Substitutions in a minibinder against a Rotaria ubiquitin-like domain-containing protein

The target was a ubiquitin-like domain-containing protein from Rotaria.

Target sequence: MLIDYLDKCLYIRQDLLKVQFEFADENDIKIEKKIPSSMTIAKLKIFVRRLFPLQLTNDIQFNLFVVIDKKHKELISNDYQDIQFYLGNSLINNNNDDDRPSIIRIETI

Starting binder sequence: SRRERLEARMAELMGQNDTLMAQAKKHMDRSNAIFMAKSDGEAEKRMRKIAKQVKVLWKKIRKNVAKMIIVAQKLAQ

Folding the sequences together gives this model.
């Protein structure tokens, strides 16, 4: 009971996360945005469709991945989760340097 | 009694945090709405200002959490 309440209290935070969106098949399409850390994945997907209206028409489904490195990516699978859950788990927090964006890759299904 | 005073203190701290969390949630919702409506540098400026407001509330919430932990420890004695 108290532990659950304290967890709820500690969840309250807001940062701006520097994020670069890119397509898996189109290396020249890259857009960078500052995203509130409490933004849900569901809302982020709505925003991504608006950002790329020519590539992501209403009949096209897509997945979002966090790019870990050149060879590794993580599927963003939970639409009810905040984007911070997927991007805020860096091993060492280097004061969230604004010069190093997190990369979210878009892959059409 | 000492126990009654500690329980009253816990209720007070929780009430303060409920108010602070509601205020923070309101700011966070406003920032998310700004992001969804705009995608330019002015939106970023507004969102950064809101992030500072939330950070102030977040610091107050964390201080009260620390106090709540101390009260809980005393109640367990």
């Amino acid at each position: 009971m108290l532990i659950d309440y304290l967890d709820k209290c500690l969840y309250i935070r807001q940062d701006l996360l520097k994020v670069q969106f890119e397509f898996a098949d189109e290396n020249d399409i890259k857009i960078e945005k500052k995203i509130p850390s409490s933004m849900t994945i569901a809302k982020l997907k709505i925003f991504v469709r608006r950002l790329f209206p020519l590539q992501l028409t209403n009949d096209i489904q897509f997945n979002l991945f966090v790019v870990i490195d050149k060879k590794h990516k993580e599927l963003i699978s939970n639409d009810y989760q905040d984007i911070q859950f997927y991007l805020g788990n860096s091993l060492i927090n280097n004061n969230n340097d604004d010069d190093r964006p997190s990369i979210i890759r878009i892959e059409t299904i | 009694s000492r126990r009654e005073r500690l329980e009253a203190r816990m209720a007070e701290l929780m009430g303060q945090n409920d108010t602070l969390m509601a205020q923070a949630k309101k700011h966070m919702d406003r920032s998310n709405a700004i992001f969804m409506a705009k995608s330019d540098g002015e939106a970023e400026k507004r969102m950064r200002k809101i992030a500072k407001q939330v950070k102030v509330l977040w610091k107050k919430i964390r201080k009260n959490v620390a106090k709540m932990i101390i009260v809980a420890q005393k109640l367990a004695q």

All structures and outcomes here were computed, with each comparison decided by a predicted interface and none by experiment.

The first variant was D18→M/M36→L/I69→E. Binder D18 had hydrogen-bonded to target Y5, M36 had lain against target M39, K43, I46 and F47, and I69 had grazed target L6. The variant underperformed the starting design in silico. Methionine lost the Y5 bond and leucine fell short of I46 and F47, either of which may have mattered.

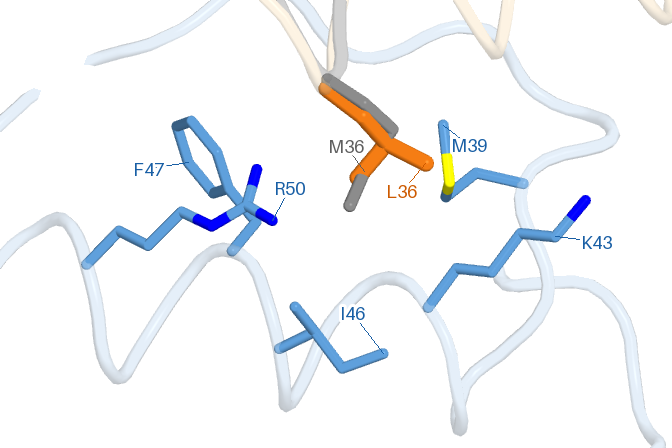
M36→L near target M39, K43, I46 and F47, with the old side chain gray, the new one orange and target residues blue. Here and below, any dashes link polar atoms that lie close in one sampled model; the discussion ignores those that don't recur across predictions.

In E44→W/W58→Y/I61→L, the glutamate had formed a salt bridge with target K34, the tryptophan had met target I12 and R13, and the isoleucine C9 and I12. The result was about level, so the starting design remained the current lead. Binder W44 covered target L16 and K34, and Y58 reached target L10, perhaps offsetting the lost bridge.

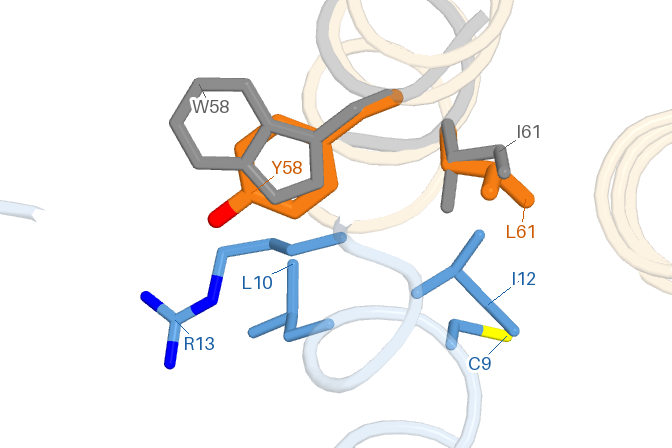
W58→Y/I61→L beside target C9, L10, I12 and R13.

E44→Q/M47→Y/V54→L changed the same glutamate, a methionine against target L16 and P36, and a valine against target R13 and Q14. It underperformed by a wide margin in silico. The binder could not be placed reliably, leaving no contacts to explain why.

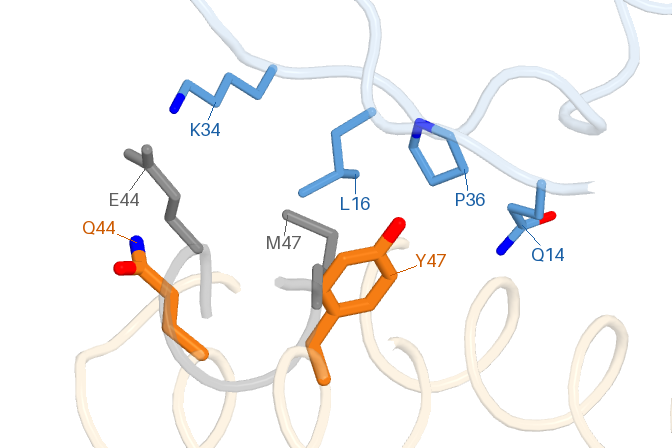
M47→Y/E44→Q with target Q14, L16, K34 and P36.

Before M21→W/R48→Y/R62→W, binder M21 had touched target Y5, C9 and I12, while the arginines had touched target L16 and L10, respectively. This variant underperformed in silico. Binder W21 met target K8 and I12 but left Y5 and C9, and W62 shifted to target L6 and C9. A rigid ring may fit position 21 less well than flexible methionine.

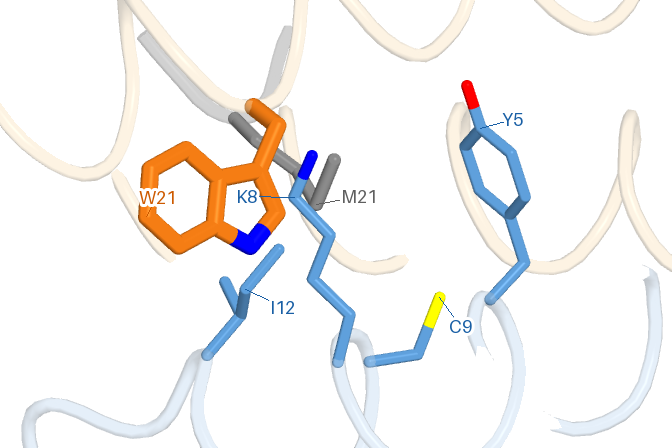
M21→W among target Y5, K8, C9 and I12.

D18→A/R48→N/I61→T replaced side chains contacting target Y5, L16 and the C9 and I12 pair, respectively. In silico, it underperformed the current lead. Alanine and asparagine only brushed their partners, and threonine kept C9 alone, suggesting that the smaller residues covered too little surface.

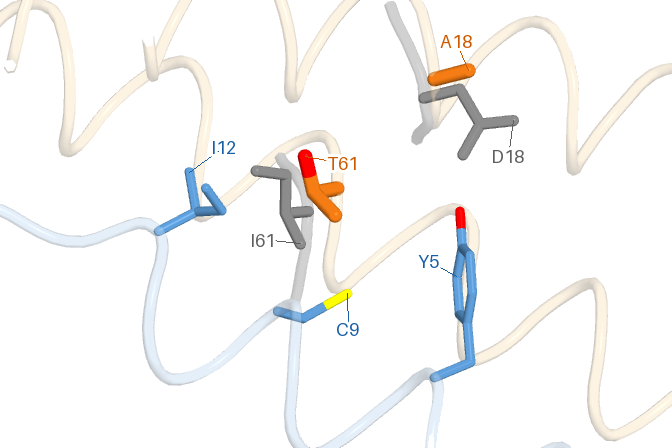
I61→T/D18→A near target Y5, C9 and I12.

M14→I/M28→Q/R48→K altered residues resting on target Y5, Q14 and L16, in that order. It roughly matched the current lead and was not kept. Isoleucine and lysine preserved the old contacts, while binder Q28 hydrogen-bonded to the target R13 backbone. Losses elsewhere, at target Y5 and I12, may have cancelled that gain.

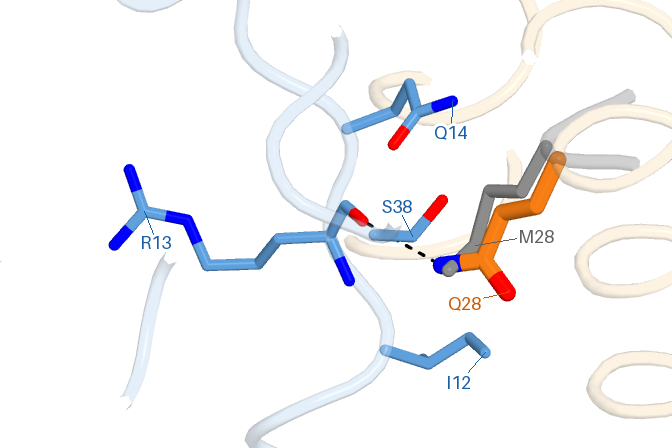
M28→Q with target I12, R13, Q14 and S38.

In M14→L/A51→L/M68→F, both methionines had touched target Y5, binder M68 had also met target L6, and the alanine had skimmed target Q14. The variant underperformed heavily in silico. Binder L51 reached target Q14, D15 and L16, but F68 exchanged its partners for target L2. The added packing apparently could not make up for losses around that target helix.

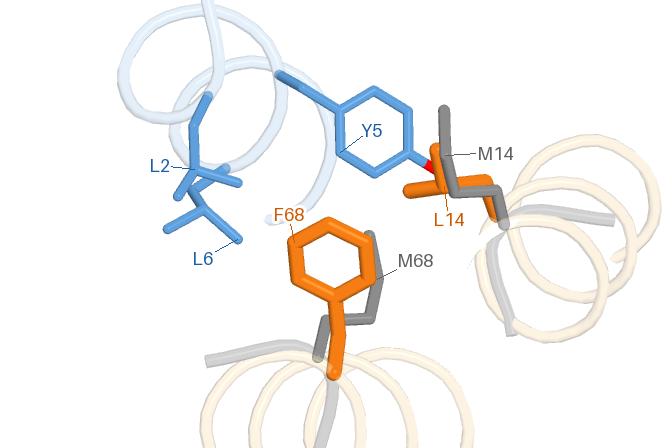
M68→F/M14→L alongside target L2, Y5 and L6.

Next came F35→I/R48→W/W58→F. The phenylalanine had nestled among target I35, P36, M39 and F47, the arginine had met target L16, and the tryptophan had bonded to the target I12 backbone. This combination underperformed in silico. Isoleucine missed target M39, and binder F58 had no side-chain donor for the backbone bond. Both losses plausibly contributed.

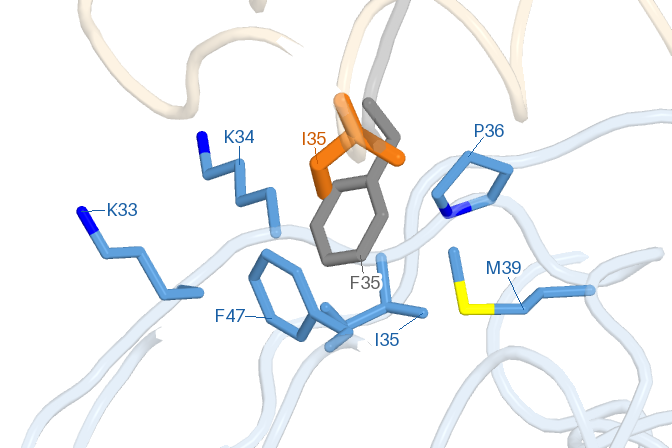
Binder F35→I among target I35, P36, M39 and F47.

W58→R/K63→A/M68→L replaced that same tryptophan, a lysine without a lasting target contact, and the methionine on target Y5 and L6. It outperformed the starting design by a large margin in silico and became the current lead. Binder R58 kept the bond to the target I12 backbone despite the nearby positive charge of target R13, and L68 stayed on target L6. Binder M28 and N32 gained hydrogen bonds to target Q14. The binder may have seated better overall, but no single substitution can be credited.

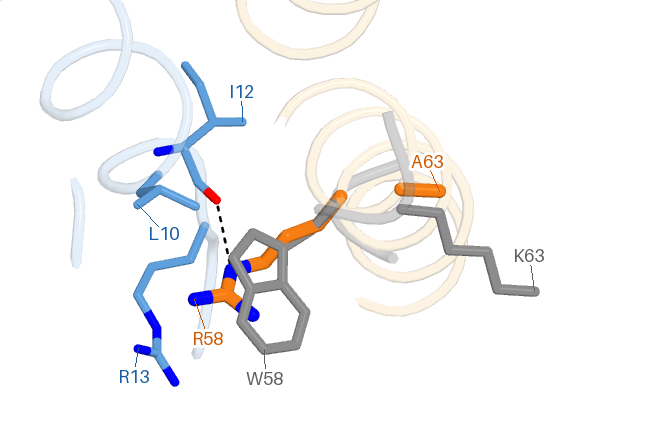
W58→R/K63→A with target L10, I12 and R13.

On this new background, M14→I/D18→E/F35→D changed two partners of target Y5 and the phenylalanine in the hydrophobic patch around target F47. It underperformed severely in silico. The Y5 hydrogen bonds survived, but binder D35 left the patch for a salt bridge with target R50. An exposed charge pair was probably a poor exchange for burying an aromatic ring.

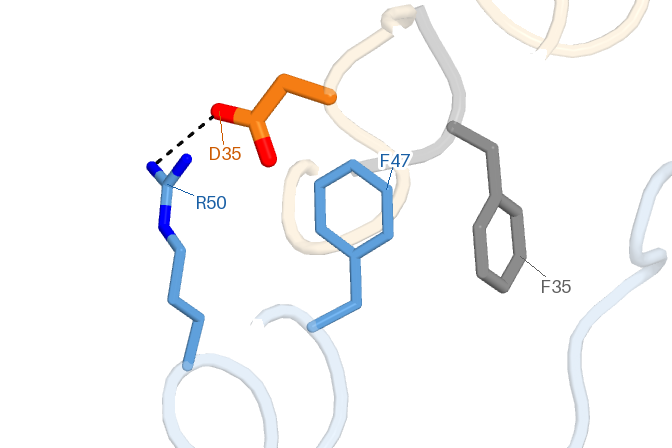
F35→D near target F47 and R50, with the old binder overlaid on the new pose.

M14→L/D18→I/M36→Q changed the same partners of target Y5 and the methionine spanning target M39, K43, I46 and F47. In silico, the variant greatly underperformed. Binder positions 14 and 18 lost their hydrogen bonds, and Q36 bonded to the target K43 backbone while leaving I46 and F47. Polarity seems to have been removed where it was useful and added where it was not.

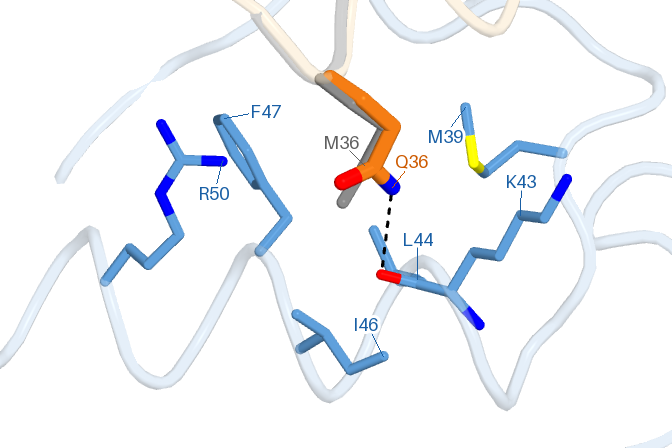
M36→Q beside target M39, K43, I46, F47 and R50.

In M14→V/S31→Y/S39→Q, the methionine had rested on target Y5, binder S31 had grazed target Q14 and P36, and loop residue S39 had hydrogen-bonded to target K33. It underperformed in silico. Valine held Y5 and tyrosine packed against Q14 and P36, but glutamine made no lasting contact, pointing to the loop as the likely cost.

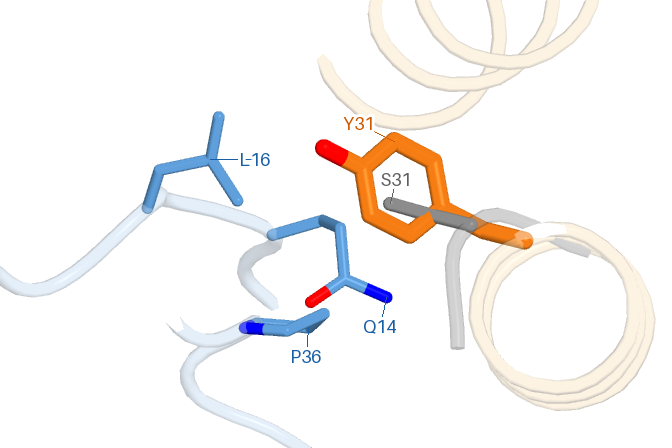
S31→Y near target Q14, L16 and P36.

M28→Q/K38→S/A66→P replaced the methionine on target Q14 and two residues without stable target contacts. This variant outperformed the current lead in silico and took its place. Binder Q28 bonded to the target R13 backbone and touched target Q14 and S38. An amide suits this polar loop, but the same substitution had appeared in a level variant, so the accompanying changes may have mattered.

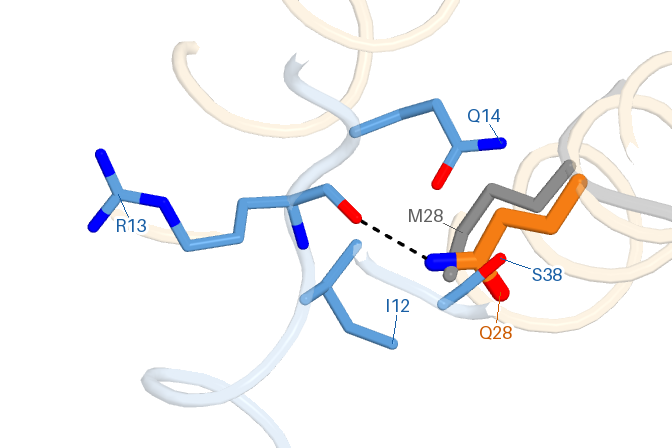
M28→Q beside target I12, R13, Q14 and S38.

M14→Q/S39→E/R48→M altered the binder's contacts with target Y5, K33 and L16, respectively. It underperformed the new lead in silico. Glutamine kept Y5, and methionine kept L16 while removing a positive charge near target K34. Glutamate, despite its complementary charge, lost K33, again suggesting that the small serine fitted this loop better.

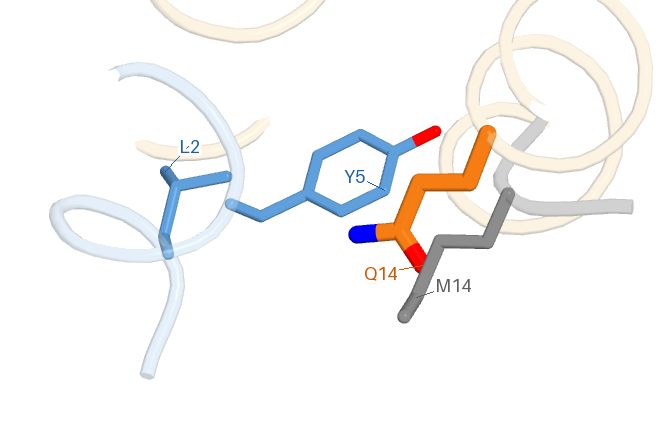
Binder M14→Q with target L2 and Y5.

Before N17→V/R58→E/V65→F, the asparagine had touched target C9, the arginine had bonded to the target I12 backbone, and the valine had met target L6 and L10. The variant underperformed sharply in silico. Binder V17 moved to target Y5 and F65 added target C9, but E58 scarcely reached target I12 or R13. Glutamate cannot donate the lost hydrogen bond, which may have counted for more than attraction to R13.

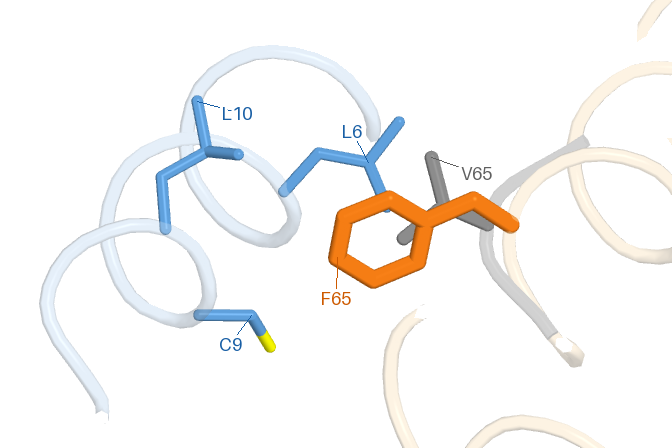
V65→F against target L6, C9 and L10.

A24→S/V54→A/R62→V changed an alanine skimming target I12, a valine on target R13 and Q14, and an arginine bonded to the target L10 backbone. In silico, it underperformed. Binder S24 and A54 made little or no contact, and V62 touched L10 without the bond. Shortening positions 54 and 62 probably cost useful contacts along this stretch.

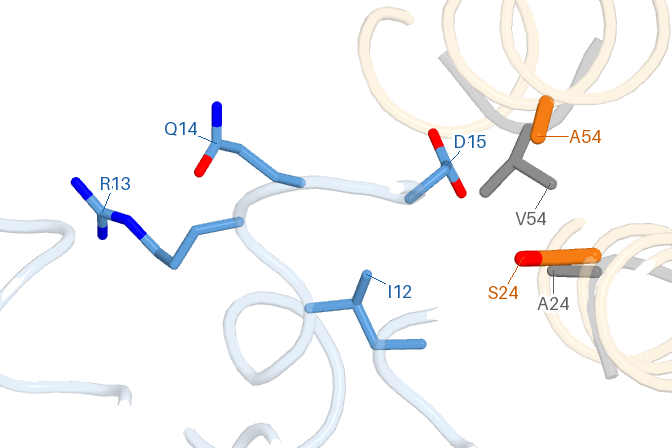
V54→A/A24→S near target I12, R13, Q14 and D15.

In M14→W/M21→Y/L68→F, binder M14 had touched target Y5, M21 had spanned target Y5, K8, C9 and I12, and L68 had met target L6. It underperformed by a large margin in silico. Position 14 lost its backbone hydrogen bond, tyrosine kept only K8 and I12, and phenylalanine again turned to target L2. As before, bulky rings appeared ill-suited to positions 21 and 68.

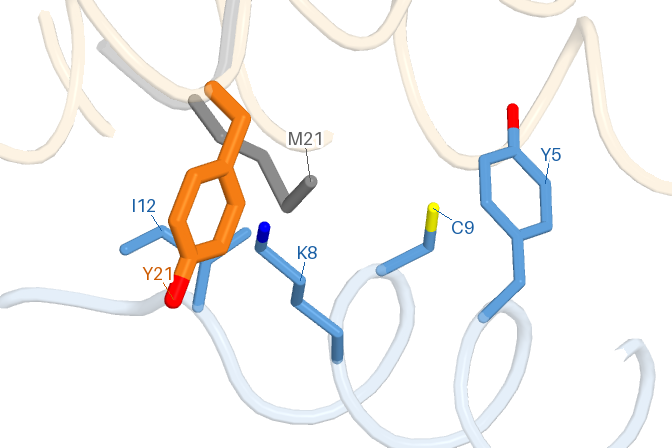
M21→Y among target Y5, K8, C9 and I12.

The best design overall carried M28→Q/K38→S/W58→R/K63→A/A66→P/M68→L. It far outperformed the starting design in silico, with a confidently predicted interface.

Final binder sequence: SRRERLEARMAELMGQNDTLMAQAKKHQDRSNAIFMASSDGEAEKRMRKIAKQVKVLRKKIRANVPKLIIVAQKLAQ

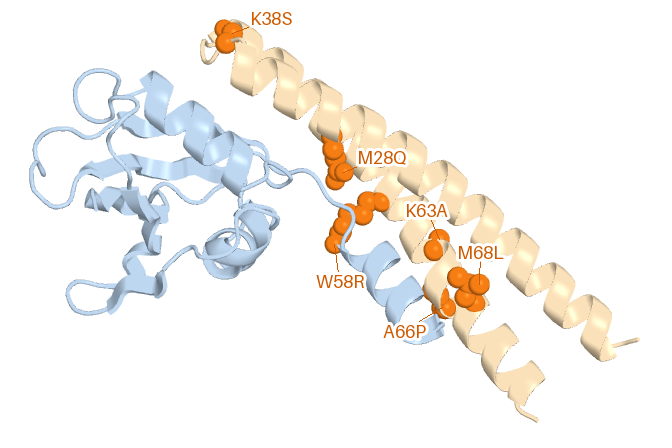
The final complex, with the target pale blue, the binder pale orange and side chains that differ from the start as orange spheres.

Because substitutions came in groups, preferences at single positions remain inferences. The predictions favored hydrophobic binder residues on two surfaces: F35 and M36 on the patch around target M39 and F47, and nonaromatic M21, I61, V65 and L68 along target Y5 to I12. Binder M47 on target L16 and P36, and V54 on target R13 and Q14, filled the space between. Position 14 kept touching target Y5 with every side chain tried.

Around this packing, the predictions favored hydrogen bonds from binder D18 to target Y5, from a small S39 to target K33, and from the donors Q28, R58 and R62 to the target backbone at R13, I12 and L10. They argued against rings at binder positions 21 and 68, acids at 35 and 58, a polar residue at 36, longer side chains at 39, and smaller ones at 54, 61 and 62.